# Reading a Bacterial Protein's Surface Through Its Antibody

Let's begin with the surface. Our target is a DUF86 domain-containing protein from bacteria, and the antibody covers two neighbouring stretches of it. One is a helix carrying Ile17, Glu18, Glu21 and Ser22, which runs out into a loop with Glu25 and Glu26. The other is the helix near the chain's end, from Lys96 through Asp97, Asp101, Tyr103, Leu104 and Thr107 to Lys108 and Ile109. So the binder faces acids, lysines and a few greasy side chains, all close together.

Target sequence: MSIRHDRDLLEDIISSIEKIESYCEELNYSEFLNDSKTQDAIIRNKEIIGEAVSRVSIELKDNHPEIPWNNIKGTRNRLIHDYSGVNLDILWNIVKDDLPDLYLKITKIK

The binder is an antibody Fv, a VH paired with a VL. Residues are numbered straight along each chain, not by an antibody scheme.

Starting design: VH: EVQLVESGGGLVKPGGSLRLSCAASGFTVSDYDMNWVRQAPGKGLEWVGRIQSKKYGGPTDYAAPVKGRFTISRDDSKNTLYLQMNSLKSEDTAVYYCTTEDDTDSSGFSFAYWGQGTLVTVSS VL: QSVLTQPPSVSGAPGQRVTISCTGSSSKKKRWFVVYWYQQLPGTAPKLIIYGRNKRPSGVPDRFSASKSGPSASLAITGLQAEDEADYYCQSLRVSDIIILVFGTGTKVTVL

Predicted structure:
Amino acid sequence: MSIRHDRDLLEDIISSIEKIESYCEELNYSEFLNDSKTQDAIIRNKEIIGEAVSRVSIELKDNHPEIPWNNIKGTRNRLIHDYSGVNLDILWNIVKDDLPDLYLKITKIK
Amino acid sequence: EVQLVESGGGLVKPGGSLRLSCAASGFTVSDYDMNWVRQAPGKGLEWVGRIQSKKYGGPTDYAAPVKGRFTISRDDSKNTLYLQMNSLKSEDTAVYYCTTEDDTDSSGFSFAYWGQGTLVTVSS
Amino acid sequence: QSVLTQPPSVSGAPGQRVTISCTGSSSKKKRWFVVYWYQQLPGTAPKLIIYGRNKRPSGVPDRFSASKSGPSASLAITGLQAEDEADYYCQSLRVSDIIILVFGTGTKVTVL
Repeated sequence: MSIRHDRDLLEDIISSIEKIESYCEELNYSEFLNDSKTQDAIIRNKEIIGEAVSRVSIELKDNHPEIPWNNIKGTRNRLIHDYSGVNLDILWNIVKDDLPDLYLKITKIK
Repeated sequence: EVQLVESGGGLVKPGGSLRLSCAASGFTVSDYDMNWVRQAPGKGLEWVGRIQSKKYGGPTDYAAPVKGRFTISRDDSKNTLYLQMNSLKSEDTAVYYCTTEDDTDSSGFSFAYWGQGTLVTVSS
Repeated sequence: QSVLTQPPSVSGAPGQRVTISCTGSSSKKKRWFVVYWYQQLPGTAPKLIIYGRNKRPSGVPDRFSASKSGPSASLAITGLQAEDEADYYCQSLRVSDIIILVFGTGTKVTVL
């Protein structure tokens, strides 16, 4: 029986956030807008985060209402690549504001 | 109104012990991560340690220079944070502040509220 | 020891702009850290002036702003005023087996 418990899922979230940070290291917004490869890598890792969040137990989520679990899960469904409505401003703000905040909150959970 | 008031500072010889208190009002101590930060005379700020809120199980973490010698605890019935300092060294001479986060900053790692500080002097 | 390096002092005339750098060590995980800024007036406890990427607590004027580029963060004070004369500290974190909070070395701002 494979038991994928909350600790492993939280570590997956942390690892994916760290990957996104490394991809965006030293990029400014203008450089980000012109780097479709990095944009795609970020989106892929956000999908991994969303999947891990969807699998976190209801008990853990109820114990941590400070974490916006439903908003995090929903970002996977909102991102549509190129020409069809991907808002790069939203993606950039997720990377620069939401993910660092999530990272800090998740790392407090033992 | 949020208030933090430290007390218990004083003069102590090397190897001695001292317990600092931080009385809190305007919020419930166990709902927040609580920290101790110190500042040696004429020097910068140095994080000492933390006790996490009851929500996170209340674990304590310490900076390397004090680990094993200092113990953070809280008394929920008195809404008070404590710092027990043992095996004191001259390097521990500092003003000690208790601090906590603001509700509006959900990170838990900023220090929005500070007490006035209490001076600990470790000298022969 | 602190791993966040700040210049020991900066100065400016009233109305001018000053900036304070805060530079982390070579640790890779510090590039994700949020940088907070504190003002400490003489004889008082520190006061939080910047949190998040560039958010200010209520009562902190918008002439205080912050930015971050790679391992380096910066606090800018525009329209420098006499009451801005203080010590300023950046603060961040380092993740190991625990989260360690780290303050910068501190910068004295002098208003000429």

At the start, the VH's Asp33 forms a salt bridge with the target's Lys108, and its Lys55 forms one with Glu66. VH Phe109 lies over Leu104 and Lys108. From the VL, Arg53 holds Asp97, while Val34, Leu93, Val95 and Ile99 supply greasy contacts.

Every structure here is a computer model, and the direction in which each edit moves binding is likewise a computed prediction that no experiment has checked. Whether any of these designs really binds is unknown. At each step we edit the running best, and we keep the edit only if binding is predicted to improve.

## Step 1: VL position 32

If we change VL tryptophan 32 to arginine, do we lose predicted affinity? This residue sits in CDR-L1, and in the starting design it holds no lasting contact with the target.

Yes, predicted affinity falls, and the starting design remains the running best. The model gives no trustworthy placement for Arg32, so we can't read its contacts. Since the tryptophan had none to lose, the contacts don't explain the result.

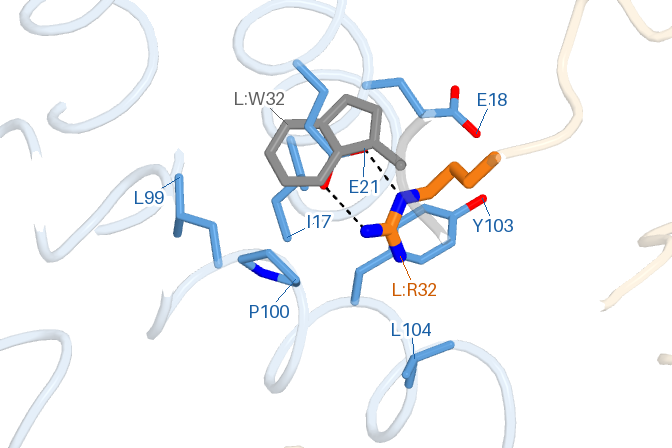
VL tryptophan 32 to arginine, near the target's Ile17, Glu18, Glu21, Leu99, Pro100, Tyr103 and Leu104; the old side chain is gray, the new one orange and the target's residues blue. Here and below, any dashes link polar atoms that lie close in one sampled model; the discussion ignores those that don't recur across predictions.

## Step 2: VH position 56 and VL position 99

I'd be thankful if you could tell me whether this pair gains or loses predicted affinity: VH tyrosine 56 to methionine, with VL isoleucine 99 to leucine. In CDR-H2, Tyr56 rests against the target's His64, Lys108 and Ile109 and hydrogen-bonds to Glu66. In CDR-L3, Ile99 leans on Thr107.

It loses predicted affinity, so the starting design stands. Neither new side chain is placed reliably. Methionine can't offer Glu66 the hydrogen bond that tyrosine did, which may be part of the cost, but the pair doesn't tell us which edit hurts.

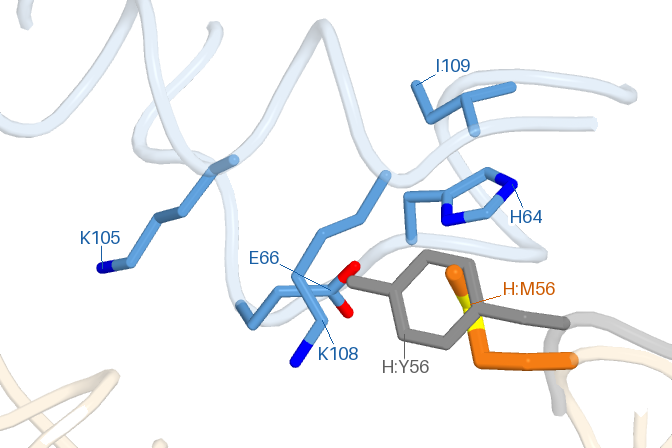
VH tyrosine 56 to methionine, with the target's His64, Glu66, Lys105, Lys108 and Ile109.

## Step 3: VH position 107 and VL position 53

True or false: VH serine 107 to threonine, together with VL arginine 53 to lysine, would cost the binder some of its predicted binding. Ser107, in CDR-H3, only grazes the target's Asp101 and Leu104. Arg53, in CDR-L2, does more: it hydrogen-bonds to Asn93 and forms a salt bridge with Asp97.

True, binding is predicted to weaken, and the running best is unchanged. The model is unsure where either new residue goes. Lysine keeps the positive charge, so charge alone doesn't account for the loss, and the two edits can't be separated here.

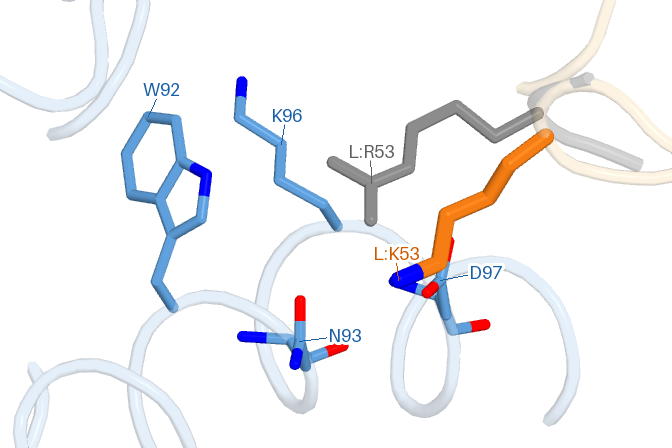
VL arginine 53 to lysine, the variant laid onto the earlier design's pose, with the target's Trp92, Asn93, Lys96 and Asp97.

## Step 4: VH positions 56 and 109

I only have budget for variants predicted to improve binding. Does VH tyrosine 56 to tryptophan, with VH phenylalanine 109 to leucine, qualify? We've met Tyr56, with its neighbours His64, Lys108 and Ile109 and its hydrogen bond to Glu66. Phe109, in CDR-H3, covers the target's Leu104 and Lys108.

It doesn't; predicted binding goes down, and we go on from the starting design. Neither replacement has a dependable position. Leucine is smaller than phenylalanine and has no ring, so it may cover less of the target, but the tryptophan could equally be to blame.

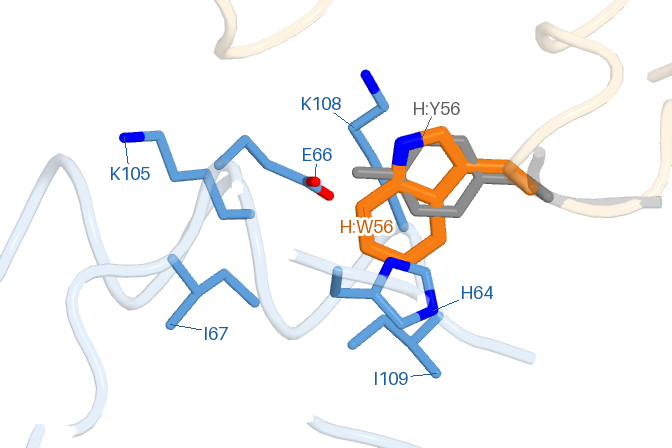
VH tyrosine 56 to tryptophan, the variant laid onto the earlier design's pose, with the target's His64, Glu66, Ile67, Lys105, Lys108 and Ile109.

## Step 5: VH position 33 and VL position 36

If we make VH aspartate 33 to tryptophan and VL tyrosine 36 to leucine, do we lose predicted affinity? Asp33, in CDR-H1, is the salt-bridge partner of the target's Lys108. Tyr36, in CDR-L1, has only a glancing contact with Leu104.

Yes, the prediction is a loss, and the running best stays put. The new contacts can't be made out with confidence. Tryptophan carries no negative charge to answer Lys108, which is a likely reason, though the edit at Tyr36 may contribute too.

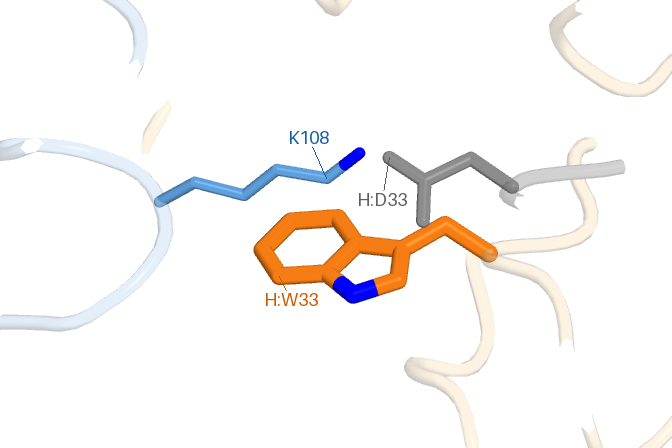
VH aspartate 33 to tryptophan, with the target's Lys108.

## Step 6: VH position 52 and VL position 31

Would you tell me whether VH glutamine 52 to histidine, paired with VL arginine 31 to lysine, gains or loses predicted affinity against the running best? Gln52, in CDR-H2, just brushes the target's Lys108 and Lys110. Arg31, in CDR-L1, just brushes Glu21.

Neither gain nor loss: the prediction is about level, and the starting design is kept. This time we can see the new contacts. His52 settles against Lys108, and Lys31 lies along Glu18 and forms a salt bridge with it. The added contacts look helpful on paper, yet they don't explain why the prediction stays flat.

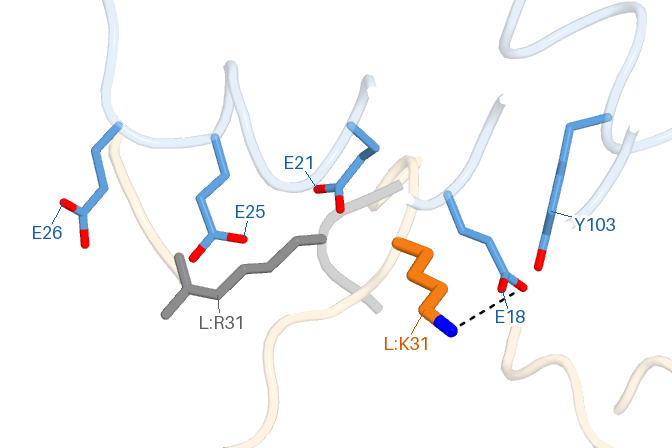
VL arginine 31 to lysine, with the target's Glu18, Glu21, Glu25, Glu26 and Tyr103.

## Step 7: VL positions 32 and 53

True or false: VL tryptophan 32 to leucine, combined with VL arginine 53 to lysine, would cost some predicted binding. Trp32 still has no stable contact of its own, while Arg53 still holds the target's Asn93 and Asp97.

True, a loss is predicted, and the edits are set aside. The model can't settle either new side chain. Lysine again keeps the charge, and tryptophan again had no contact to give up, so the contacts leave this result unexplained.

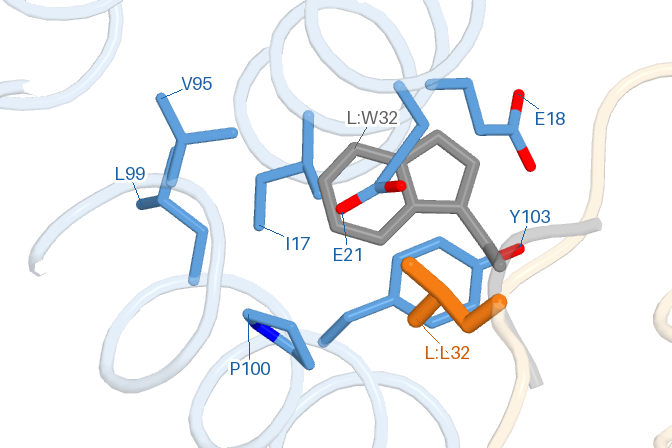
VL tryptophan 32 to leucine, with the target's Ile17, Glu18, Glu21, Val95, Leu99, Pro100 and Tyr103.

## Step 8: VL position 36

With a budget only for predicted improvements, should we buy VL tyrosine 36 to glutamate? The tyrosine makes slight contact with the target's Leu104, and this time it changes alone.

We shouldn't; predicted binding drops, and the starting design is still the one to beat. Glu36 has no clear placement. A likely reason is that a charged side chain is a poor neighbour for a greasy leucine.

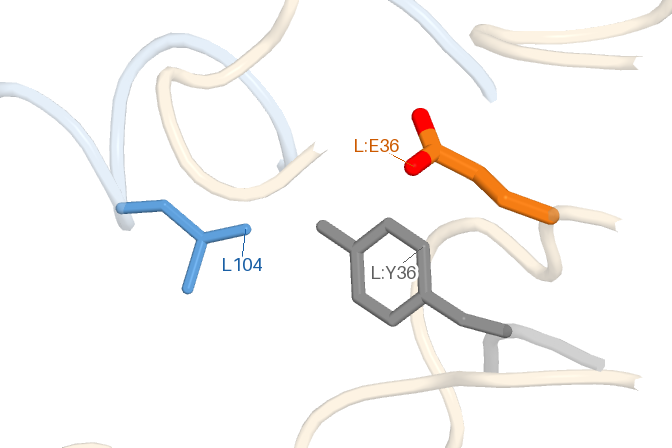
VL tyrosine 36 to glutamate, with the target's Leu104.

## Step 9: VL position 93

If VL leucine 93 becomes arginine, do we lose predicted affinity? This CDR-L3 residue rests against the target's Leu104, one greasy side chain on another.

Yes, affinity is predicted to fall, and the running best doesn't change. We get no firm view of the arginine's contacts. The probable reason is the one we've just met: Leu104 gains little from a charged partner.

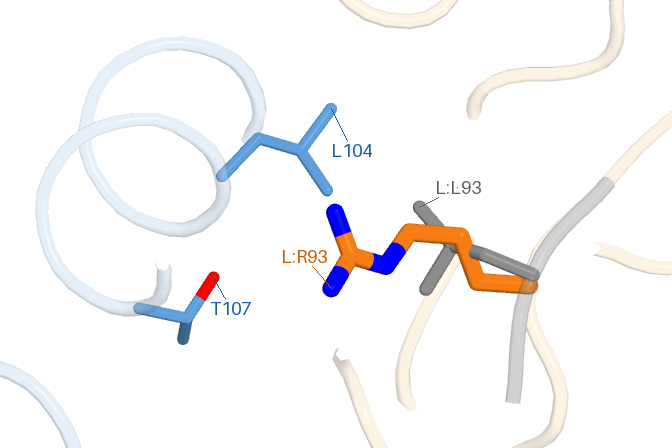
VL leucine 93 to arginine, the variant laid onto the earlier design's pose, with the target's Leu104 and Thr107.

## Step 10: VL position 95

Now tell me, please: does VL valine 95 to alanine gain or lose predicted affinity? The valine, also in CDR-L3, sits against the ring of the target's Tyr103.

It loses, according to the prediction, and the valine stays. Ala95 isn't confidently placed. Alanine is still nonpolar but smaller, so it probably covers less of Tyr103.

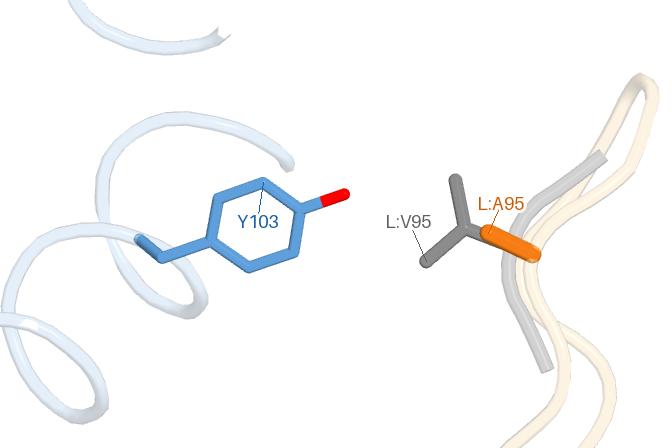
VL valine 95 to alanine, with the target's Tyr103.

## Step 11: VH position 56

True or false: VH tyrosine 56 to asparagine, on its own, would cost predicted binding. Remember what the tyrosine does: it lies against the target's His64, Lys108 and Ile109, with a hydrogen bond to Glu66.

True, the prediction is a loss, and the starting design carries on. The model doesn't commit to a position for Asn56. Asparagine is polar, but it is small and has no ring, so it likely gives up much of the tyrosine's contact.

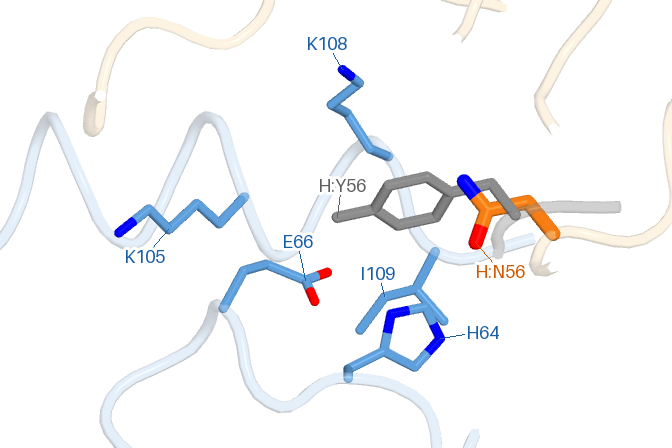
VH tyrosine 56 to asparagine, with the target's His64, Glu66, Lys105, Lys108 and Ile109.

## Step 12: VH position 109 and VL position 32

Does VH phenylalanine 109 to glutamate, with VL tryptophan 32 to tyrosine, qualify for a budget that pays only for predicted gains? Phe109 covers the target's Leu104 and Lys108; Trp32 has no steady partner there.

It doesn't qualify; binding is predicted to go down, and both edits are dropped. Neither new residue can be located with confidence. Glutamate could suit Lys108 by charge, but it can't replace a greasy ring over Leu104. That may be the reason, though the second edit clouds it.

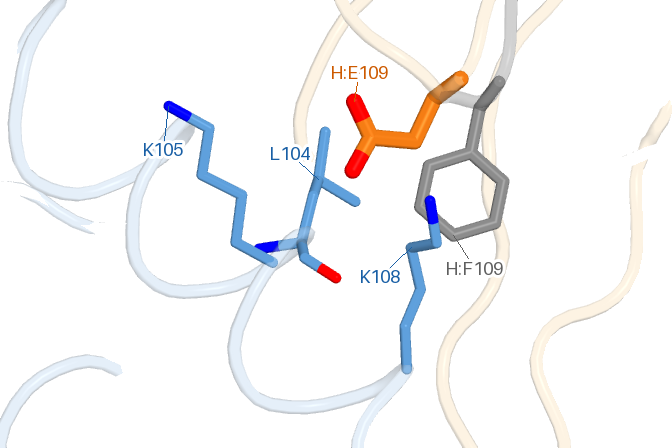
VH phenylalanine 109 to glutamate, the variant laid onto the earlier design's pose, with the target's Leu104, Lys105 and Lys108.

## Step 13: VL position 53

If we make VL arginine 53 to asparagine, and nothing else, do we lose predicted affinity? The arginine offers the target a hydrogen bond at Asn93 and a salt bridge at Asp97.

Yes, predicted affinity falls, and the starting design is retained. Asn53's contacts remain uncertain. Asparagine has no charge, so it can't form a salt bridge with Asp97, and that is the likely cost.

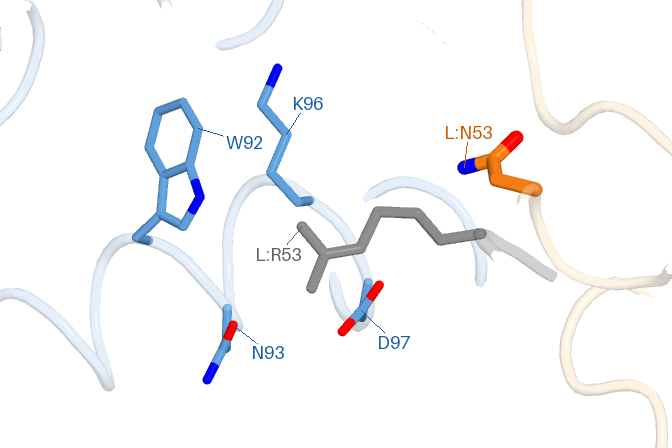
VL arginine 53 to asparagine, the variant laid onto the earlier design's pose, with the target's Trp92, Asn93, Lys96 and Asp97.

## Step 14: VH position 52 and VL position 31

I'd be grateful to know whether VH glutamine 52 to arginine, with VL arginine 31 to proline, gains or loses predicted affinity. Both old residues make only passing contact, Gln52 with the target's Lys108 and Lys110, Arg31 with Glu21.

It gains, by prediction, and this pair becomes the running best. The Arg52 side chain hydrogen-bonds to the backbone of Lys108, and Pro31 nestles against Glu18 and Glu21. The whole pose also shifts. VH Glu101 now forms a salt bridge with Lys108, VH Phe109 reaches Thr107, and the backbone of VL Lys28 hydrogen-bonds to Ser22. In exchange, VH Lys55 and Tyr56 both let go of Glu66, and Tyr56 no longer lies against Lys108. With so much moving, we can't credit either edit alone.

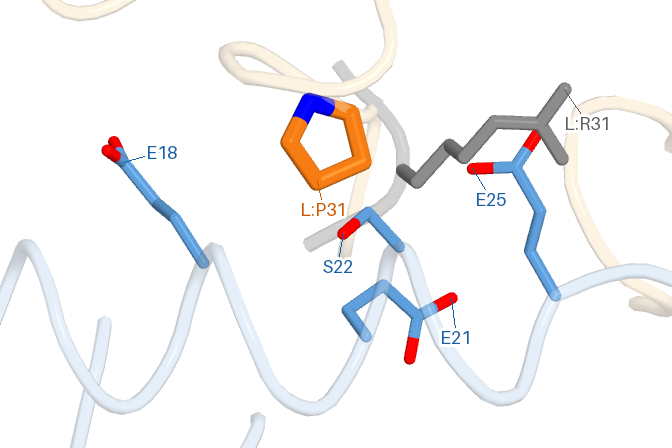
VL arginine 31 to proline, the old binder laid onto the new pose, with the target's Glu18, Glu21, Ser22 and Glu25.

## Step 15: VH position 108 and VL position 99

True or false: VH glycine 108 to leucine, with VL isoleucine 99 to valine, would cost the new running best some predicted binding. Gly108, in CDR-H3, scarcely meets the target's Leu104. Ile99 rests on Thr107.

False; binding is predicted to improve, and both edits are carried forward. Leu108 now covers Leu104, Lys105 and Lys108, while Val99 keeps the contact with Thr107. The greasy surface that leucine adds is a plausible source of the gain, though the pair was not split. One blemish: VH Arg52 now sits close to Lys108, positive beside positive.

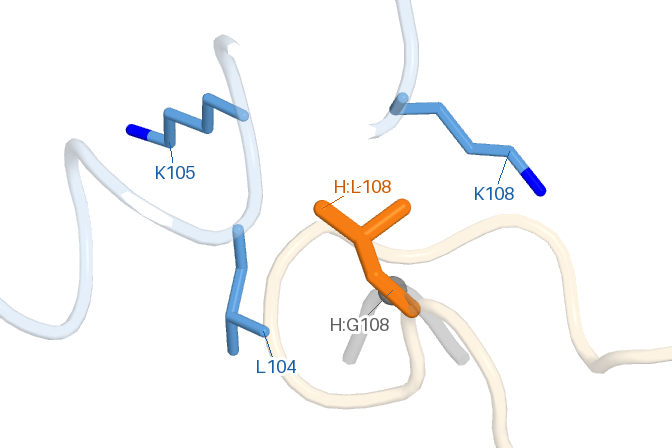
VH glycine 108 to leucine, with the target's Leu104, Lys105 and Lys108.

## Step 16: VH position 109

Our budget still covers only predicted improvements. Does VH phenylalanine 109 to tyrosine qualify? In the running best, the phenylalanine lies over the target's Leu104, Thr107 and Lys108.

It qualifies; predicted binding goes up, and the tyrosine is kept. Tyr109 still covers Leu104 and Lys108, and it adds hydrogen bonds to Thr107 and to the backbone of Lys108. VL Val99 loses its contact with Thr107. The likely reason for the gain is that tyrosine keeps the aromatic ring and brings a polar group as well.

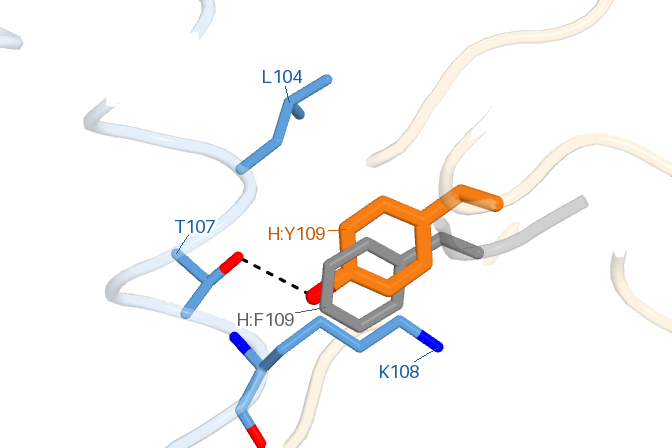
VH phenylalanine 109 to tyrosine, with the target's Leu104, Thr107 and Lys108.

## What this target wants from a binder

The last running best is the best design overall, and it is predicted to bind far better than the start. It carries five edits: arginine 52, leucine 108 and tyrosine 109 in the VH, and proline 31 and valine 99 in the VL. The model is only moderately confident of its interface.

Final design: VH: EVQLVESGGGLVKPGGSLRLSCAASGFTVSDYDMNWVRQAPGKGLEWVGRIRSKKYGGPTDYAAPVKGRFTISRDDSKNTLYLQMNSLKSEDTAVYYCTTEDDTDSSLYSFAYWGQGTLVTVSS VL: QSVLTQPPSVSGAPGQRVTISCTGSSSKKKPWFVVYWYQQLPGTAPKLIIYGRNKRPSGVPDRFSASKSGPSASLAITGLQAEDEADYYCQSLRVSDIVILVFGTGTKVTVL

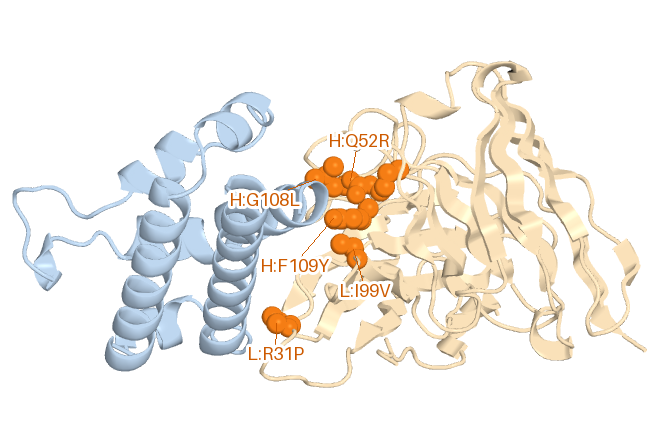
The whole final complex, with the target pale blue, the binder pale orange, and the side chains that differ from the start shown as orange spheres.

What do the predictions favor? Around the target's Lys108, they favor acids and a ring. VH Asp33 and Glu101 both form salt bridges with it in the final model, and the one variant without Asp33 is predicted to be weaker, though a second edit came with it. VH 109 favors an aromatic residue, best of all tyrosine; leucine and glutamate both fell short there, each with a companion edit. VH 56 favors tyrosine, since asparagine alone is predicted to lose binding, and methionine and tryptophan did no better in pairs.

Over Leu104 and Tyr103, the predictions favor greasy side chains of sufficient size: leucine at VL 93, valine at VL 95 and, less certainly, leucine at VH 108. Avoid arginine at VL 93, trimming VL 95 to alanine, and glutamate at VL 36.

For the target's acids, keep arginine at VL 53, which bridges Asp97 and Asp101 in the final model. Asparagine there is predicted to cost binding, and lysine appeared only in weaker pairs. Proline at VL 31 and arginine at VH 52 arrived together, so their separate worth is open. Leave VL Trp32 alone too, even though no contact tells us why.

One caution remains: most of these losses were predicted before the pose shifted, so they may not carry over fully to the final design.